Changing a minibinder against L-2,4-diaminobutyric acid acetyltransferase, one variant at a time

The target is L-2,4-diaminobutyric acid acetyltransferase from Desulfarculus baarsii.

Target sequence: MEPLIRIPTLADGAAVHEVVLACPELDANSRYAYALLCHEFDQTARVAEIDGVVVGFVCGFRPPRRPRSLFVWQVATLPAARGLGLAGCMIEAIVADSRANGQPIDHLEATVAEHNLASRRLFAGLARRLGAPLAVEPYITAETFGAMKHPAEPLIRIGPITNQRGRGG
Starting binder sequence: SARLYRRLQFYQIQYYVNEMLYASLMARGESEDSEAVKEIKKDMEKTKKKIKKVKKEIEEAEAAEAQ

Structure prediction before any mutation:
């Protein structure tokens, strides 16, 4: 049980698609979409492998108006690999690598339901391990241009991440 | 209902991601006729239909609650 966390490549698209399909709570995009996420947004994505098998996937993006933030979009783990902290490890790897590469991520963002305990535990644990405050804010999306005005799920925002381990100060 | 608004928000973010992928393909000079662009457009249409359906369900649920 020695998981490998790594940056995905275009070739991981099919395996990632299978992991997402195994998560009934997620609506999967096409296999092409996951291949492109793995290729075009690889710096903000990670896969987890156990014994050469992809068992977990995280993807996100840097919002254009908040380029020092990682918006965590999808977190998927095969049922048999849950409970191992893989999602947290993948997100921490993205943050650590961003700092090592000189383009630091200093905030994490996500939308999660208040009663989704697994997701709440994930982000609460990340905030604690990163030594950063966690706040809940109203979420503003592109829908404000004429879609719904009813409040949706709140935005979880962790940051600023000021624990500078590995940054070389 | 809070459940329906959560689904709407999820699909709106999904559509935004679909748009980012489409823009990435266009920035690389991909043809509108390429298989990659066609597949992303199919994802966009599927998500757009889900948004429309959920918006309708929200309207119906809120009308029923007002009775």
């Amino acid at each position: 049980m020695e998981p490998l966390i790594r940056i995905p490549t275009l070739a991981d698209g099919a395996a990632v698609h299978e992991v997402v399909l195994a998560c009934p709570e997620l609506d999967a995009n096409s296999r092409y979409a996951y291949a492109l996420l793995c290729h075009e947004f690889d710096q903000t994505a990670r896969v987890a492998e156990i014994d050469g098998v992809v068992v977990g996937f995280v993807c996100g993006f840097r919002p254009p108006r908040r380029p020092r933030s990682l918006f965590v979009w999808q977190v998927a783990t095969l049922p048999a690999a849950r409970g191992l902290g893989l999602a947290g490890c993948m997100i921490e790897a993205i943050v650590a690598d961003s700092r090592a590469n000189g383009q630091p991520i200093d905030h994490l963002e996500a939308t999660v339901a208040e009663h989704n305990l697994a997701s709440r535990r994930l982000f609460a644990g990340l905030a604690r391990r990163l030594g950063a405050p966690l706040a809940v804010e109203p979420y503003i999306t592109a829908e404000t241009f004429g879609a719904m005005k009813h409040p949706a799920e709140p935005l979880i925002r962790i940051g600023p991440i000021t624990n500078q381990r590995g940054r070389g100060g | 209902s809070a459940r329906l608004y959560r689904r709407l928000q999820f699909y709106q973010i999904q559509y935004y991601v679909n748009e980012m992928l489409y823009a990435s393909l266009m920035a690389r000079g991909e043809s509108e006729d390429s298989e990659a662009v066609k597949e992303i457009k199919k994802d966009m249409e599927k998500t757009k239909k889900k948004i429309k359906k959920v918006k309708k369900e929200i309207e119906e649920a809120e009308a029923a609650e007002a009775q």

Every structure and every outcome described here is computed by a model, and none has been measured in an experiment.

1. A36P. A36 sits on the binder's second helix, where it only grazes the target's Y32. The change to proline leaves predicted binding unchanged, and A36 stays in the working design. P36 makes a fuller contact with Y32, and the binder's Q14 now also hydrogen-bonds to the target's N29. Both residues are small and nonpolar, which probably explains why so little changes.

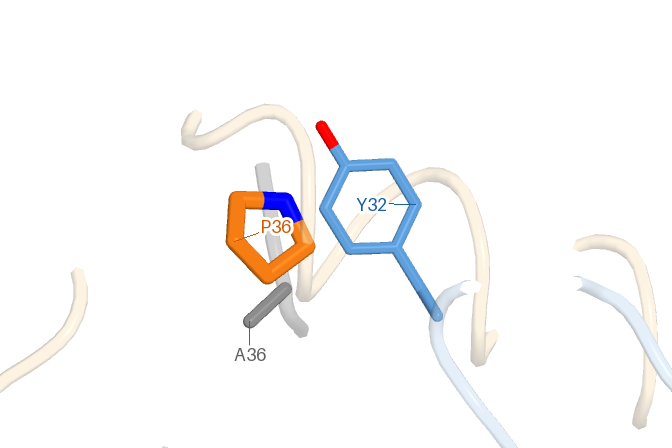
Close-up of the change A36P, with the old side chain in gray, the new one in orange and the target's Y32 in blue. Dashes in these pictures mark polar contacts in a single prediction; only those that persist from model to model count as bonds in the text.

2. D43S with K50R. Both residues are on the binder's second helix. D43 lies against the target's N29 and S30, with hydrogen bonds to the side chain and backbone of S30; K50 forms a salt bridge with the target's D27. Predicted binding is about the same with both changes, and neither is kept. This is surprising, because neither S43 nor R50 holds a steady contact with the target. The binder's N18 also loses its hydrogen bond to N29, while Q14 gains one to that residue, A36 reaches L36 and L21 trades A33 for E40. These shifts may compensate, but the contacts do not settle the matter.

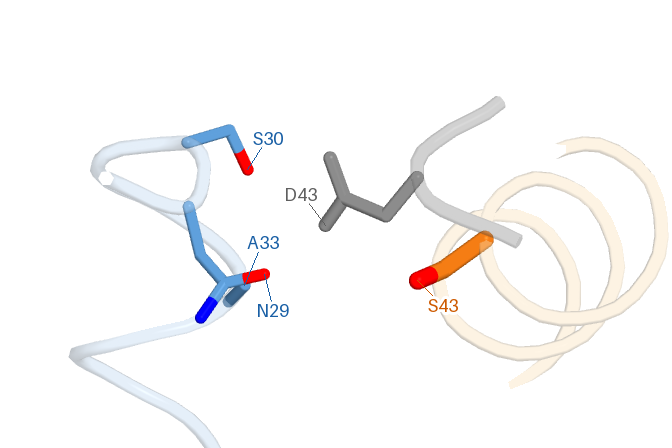
Close-up of the change D43S near the target's N29, S30 and A33.

3. I40F with D43E. I40, on the binder's second helix, rests on the target's A33 and L36; D43 has the contacts with N29 and S30 described above. The variant is predicted to bind worse, so I40 and D43 remain. The model does not settle on a dependable placement for it, and no new contacts can be read. Each change enlarges a side chain that already touches the target, so crowding is a possible cause, but the two effects cannot be separated.

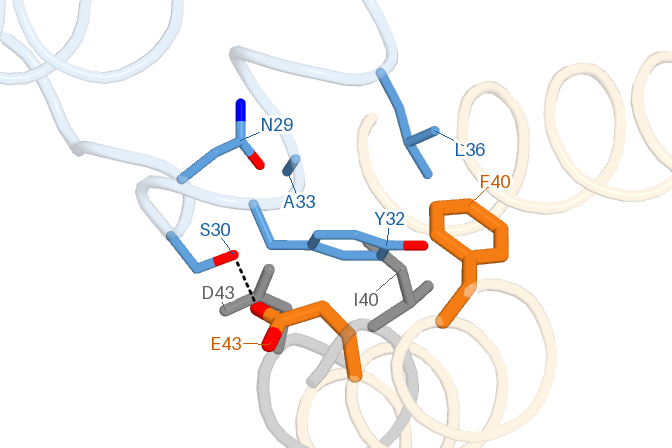
Close-up of the changes I40F and D43E near the target's N29, S30, Y32, A33 and L36.

4. S24K. S24, on the binder's first helix, touches the target's E40 and hydrogen-bonds to it. With lysine here, the modelled interface neither improves nor deteriorates, and the working design keeps S24. K24 lies along E40 and F41 without the hydrogen bond, and the binder's Q9 picks up T141. Lysine's positive charge suits the acidic E40, which may offset the lost bond.

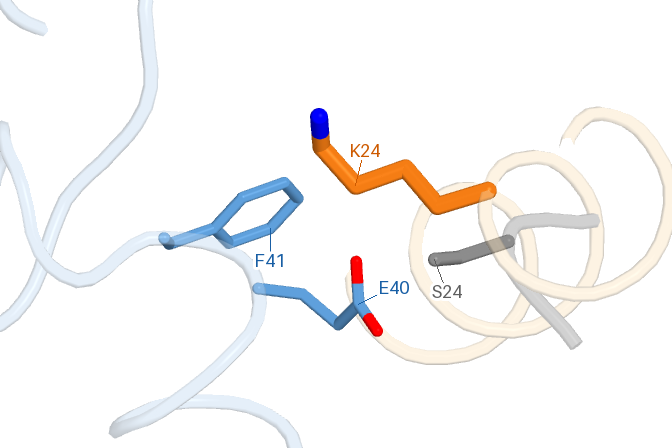
Close-up of the change S24K beside the target's E40 and F41.

5. L8D. L8 is on the binder's first helix and has no steady contact with the target. Putting an acid there makes no real difference to predicted binding, and L8 stays. D8 just brushes H150, while Q14 exchanges its hydrogen bond to the backbone of D27 for one to N29. A position with so little contact probably has little influence, whatever its polarity.

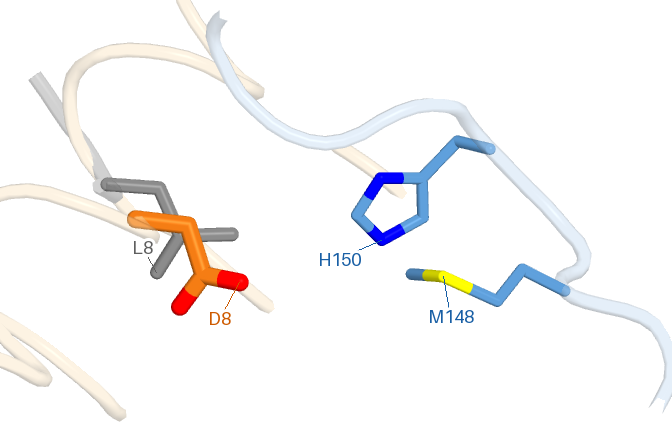
Close-up of the change L8D near the target's M148 and H150.

6. L21Y. L21, on the binder's first helix, is surrounded by nonpolar target residues: A33, L36, L37 and F41. The variant is predicted to bind far worse, and L21 is retained. No trustworthy placement emerges from the model, so the contacts of Y21 are unknown. Tyrosine is larger than leucine and carries a polar hydroxyl, and either property could be unwelcome in this setting.

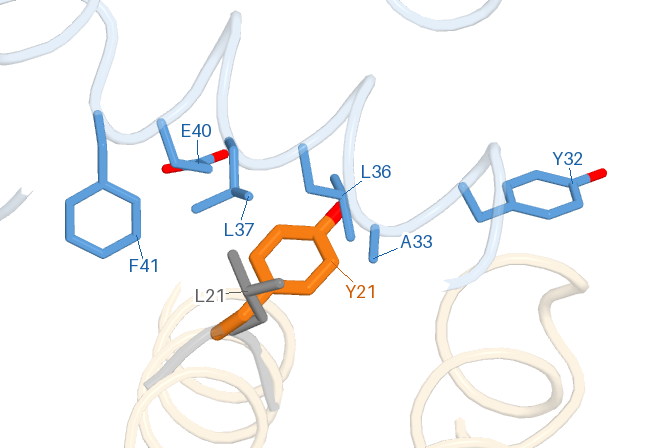
Close-up of the change L21Y, laid onto the earlier design's pose, near the target's Y32, A33, L36, L37, E40 and F41.

7. Q14Y with E39P. Q14, on the binder's first helix, touches the target's W73 and hydrogen-bonds to the backbone of D27. E39, on the second helix, lies against Y32. Together the changes reduce predicted binding, and the working design is not altered. The model gives no reliable position for the variant. Q14Y replaces a polar side chain with a bulky aromatic one, which may cost the hydrogen bond, but the share due to E39P is unknown.

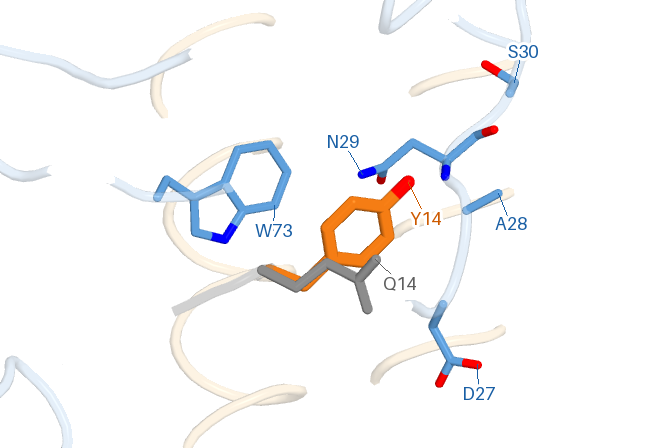
Close-up of the change Q14Y, laid onto the earlier design's pose, near the target's D27, A28, N29, S30 and W73.

8. F10R. F10, on the binder's first helix, sets an aromatic ring against the target's acidic D27. The modelled interface improves greatly with arginine, and R10 becomes part of the working design. R10 forms a salt bridge with D27. K50 gives up its own salt bridge to that residue, and Q14 now bonds to N29 instead of the D27 backbone. The likely reason is charge: a positive side chain suits an acid better than a nonpolar ring does.

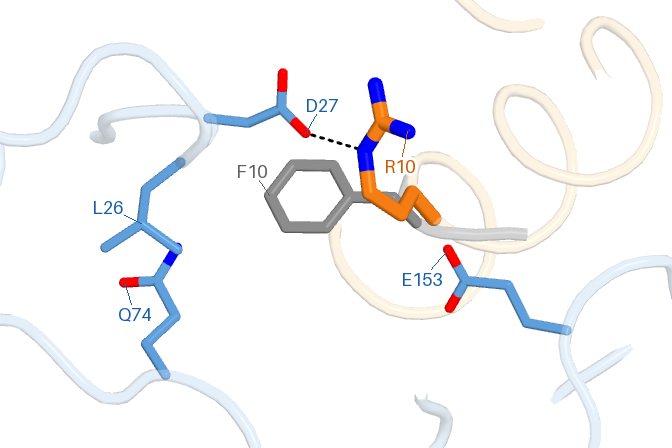
Close-up of the change F10R near the target's L26, D27, Q74 and E153.

9. Y5L. Y5 is near the start of the binder's first helix and, in the current working design, rests on the target's K149. Predicted binding holds level when leucine replaces it, and Y5 stays. L5 sits against H150 instead. Both side chains offer a sizeable nonpolar surface, so one may serve about as well as the other.

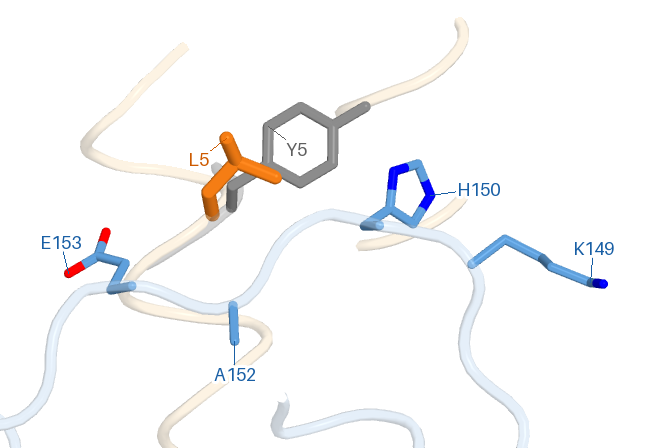
Close-up of the change Y5L near the target's K149, H150, A152 and E153.

10. Q12L. Q12, on the binder's first helix, makes only slight contact with the target's T144 and F145. The variant scarcely differs from the working design in predicted binding, and Q12 is kept. L12 packs against F145, as L8 now does too. Nonpolar contact with an aromatic residue is reasonable chemistry, yet here it brings no predicted gain, and the contacts do not show why.

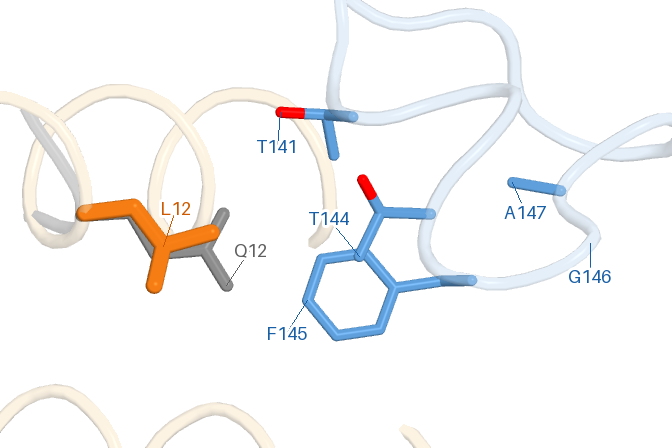
Close-up of the change Q12L near the target's T141, T144, F145, G146 and A147.

11. L21I with A36L. L21 still touches the target's A33, L36, L37 and F41, and A36 still grazes Y32. The pair is predicted to bind worse, and both original residues remain. I21 keeps L36, L37 and F41 but loses A33, while L36 of the binder gains a firmer contact with Y32. Elsewhere, M20 lets go of F41, E35 of Y32 and I40 of A33. The larger side chain at 36 may disturb its neighbors, but the reshaped one at 21 could be equally responsible.

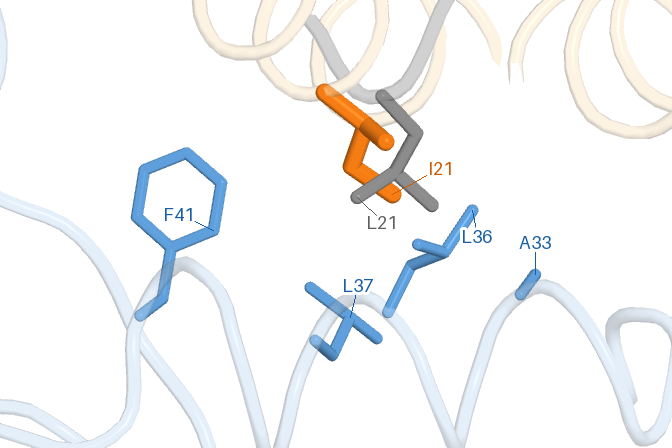
Close-up of the change L21I near the target's A33, L36, L37 and F41.

12. E62L. E62 lies far along the binder's second helix, where it just reaches the target's K149. Predicted binding does not move with leucine there, and E62 stays. L62 has no steady contact. The opposite charges of E62 and K149 look favorable on paper, but so slight a contact probably contributes little.

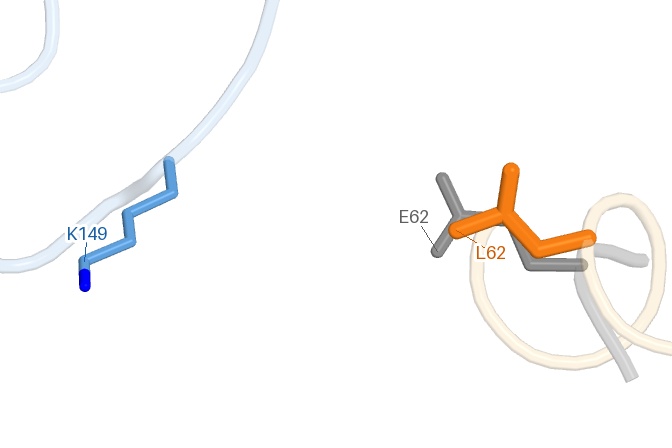
Close-up of the change E62L near the target's K149.

13. Q12E with M20F. Q12 has its faint contacts with T144 and F145; M20, also on the first helix, packs against the target's F41 and F61. The modelled interface deteriorates, and neither change is adopted. E12 has no steady contact, and F20 keeps F41 but loses F61. Q9 loses its hydrogen bond to the backbone of E153, although Y5 gains P151 and K50 regains its salt bridge with D27. Phenylalanine's rigid ring may fit less well than flexible methionine between two aromatic residues, but this pair alone cannot prove it.

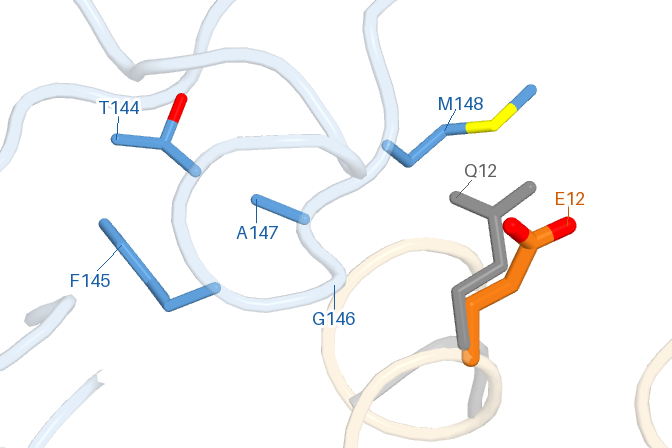
Close-up of the change Q12E near the target's T144, F145, G146, A147 and M148.

14. R6M with S24V. Both residues are on the binder's first helix. R6 lies against the target's A152 and E153, and S24 hydrogen-bonds to E40. This variant is predicted to bind better, and both M6 and V24 join the working design. M6 touches A113 and E153, while V24 rests on E40 and F41. Two polar side chains give way to nonpolar ones near A113 and F41, which plausibly helps, though the credit cannot be divided. Reaching F41 is not enough by itself, since K24 did so without a gain.

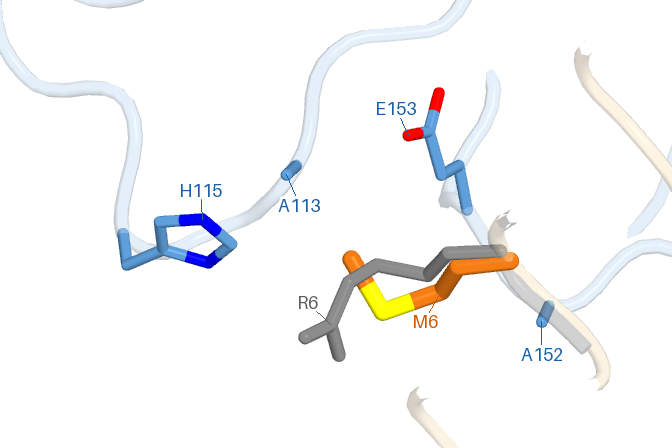
Close-up of the change R6M near the target's A113, H115, A152 and E153.

15. M6L with L21V. M6 now touches A113 and E153, and L21 keeps its four nonpolar neighbors. Predicted binding is sharply reduced, so M6 and L21 stay. L6 retains E153 but not A113; V21 retains L36 and L37 but not A33 or F41. I13 gains Y139. Valine is smaller than leucine and probably fills the space less well, though M6L may contribute to the loss.

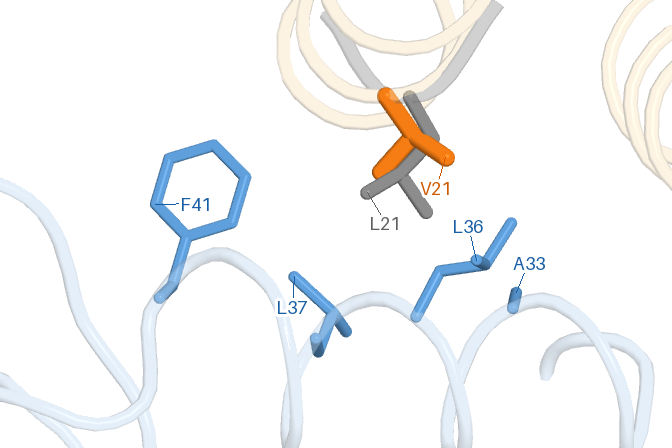
Close-up of the change L21V near the target's A33, L36, L37 and F41.

16. Q12E. Here the change first seen beside M20F is made alone, at a position that now has no steady contact. The variant is predicted to bind about as well as the working design, which keeps Q12. E12 hydrogen-bonds to the target's H150, yet this extra polar contact brings no visible benefit. The result makes M20F the likelier source of the earlier loss, with the caution that the working design has changed since.

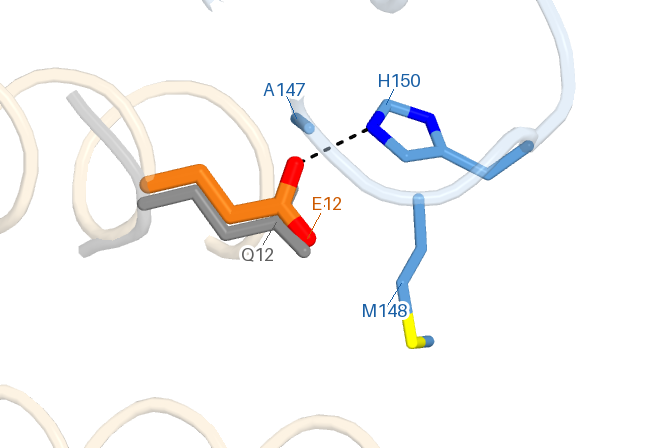
Close-up of the change Q12E near the target's A147, M148 and H150.

17. A36P. The first change of all returns in the altered working design, where A36 again only skims Y32. Once more, predicted binding is unchanged, and A36 remains. P36 packs against Y32, and M6 adds a contact with P154. As before, one small nonpolar residue appears to stand in for another.

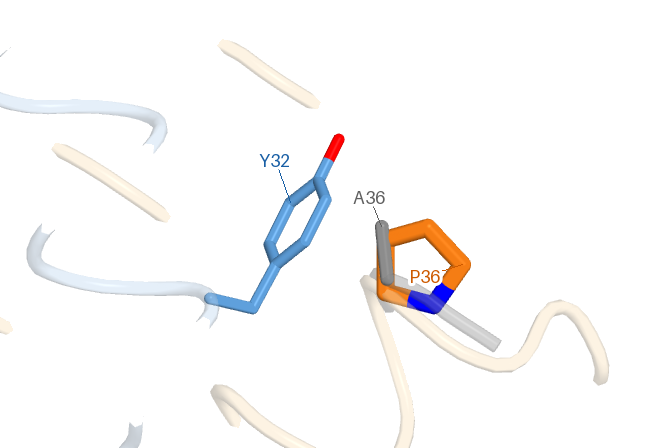
Close-up of the change A36P near the target's Y32.

18. Q12R with N18T. Q12 has no steady contact, whereas N18, on the same helix, hydrogen-bonds to the target's N29. The variant is predicted to bind worse, and both residues are kept. R12 forms a salt bridge with E143, but T18 barely reaches N29, and Q14 also bonds to the D27 backbone. The shorter threonine may be the weak point. That remains uncertain, because N18 also lost its bond in the variant with S43 and R50, without a predicted penalty.

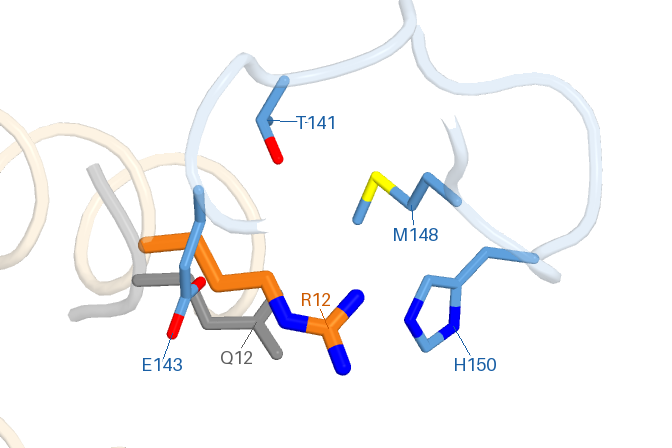
Close-up of the change Q12R near the target's T141, E143, M148 and H150.

19. E39A. E39, on the binder's second helix, lies against the target's Y32. With alanine in its place, predicted binding is improved, and A39 enters the working design. A39 still touches Y32, and Q9 gains a contact with A152. A small nonpolar side chain may suit the aromatic Y32 better than a charged one.

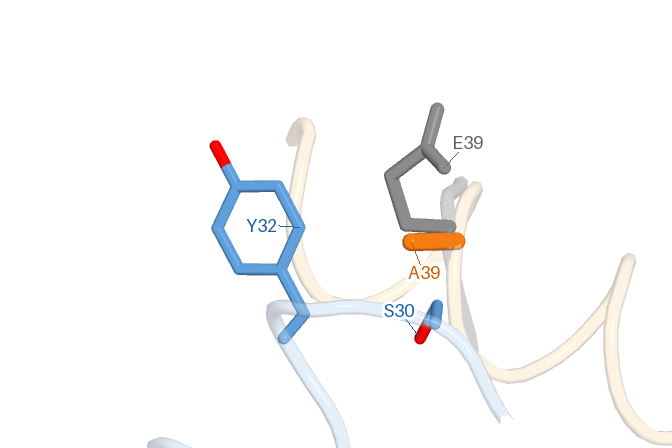
Close-up of the change E39A near the target's S30 and Y32.

The best design overall is this last one. It carries F10R, R6M, S24V and E39A, and is predicted to bind far better than the starting binder.

Final binder sequence: SARLYMRLQRYQIQYYVNEMLYAVLMARGESEDSEAVKAIKKDMEKTKKKIKKVKKEIEEAEAAEAQ

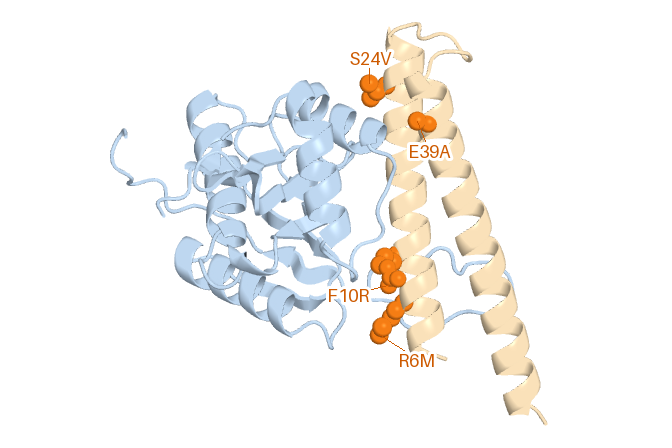
The whole final complex, with the target in pale blue, the binder in pale orange and the side chains that differ from the start as orange spheres.

What this target wants from a binder, as far as the predictions show, is a nonpolar core with well-chosen charges around it. The core is binder position 21, facing the target's A33, L36, L37 and F41. Leucine is favored there: tyrosine fares far worse alone, and isoleucine and valine both appear in weaker variants, though each alongside another change. Methionine at 20, touching F41 and F61, also looks worth keeping, as does isoleucine at 40 against A33 and L36, but the evidence for each comes from a paired change.

Position 10 gives the clearest lesson. Beside the acidic D27, the predictions strongly favor a positive side chain over an aromatic one. At 6 and 24, methionine and valine are favored as a pair, with their separate contributions unknown. Facing Y32, position 39 favors small, nonpolar alanine over glutamate, and position 36 accepts alanine or proline equally.

Polar residues still have a place. Q14 and N18 reach N29 in the final model, and replacing either is best avoided, though both were tested only in pairs. D43 bonds to S30, but its loss together with K50 costs nothing in the predictions, so its importance is doubtful. Positions 5, 8, 12 and 62 tolerate the single changes tried, and new contacts there bring no predicted gain. The predictions therefore favor protecting the fit around 21, matching charge at D27, and not counting each added contact as an improvement.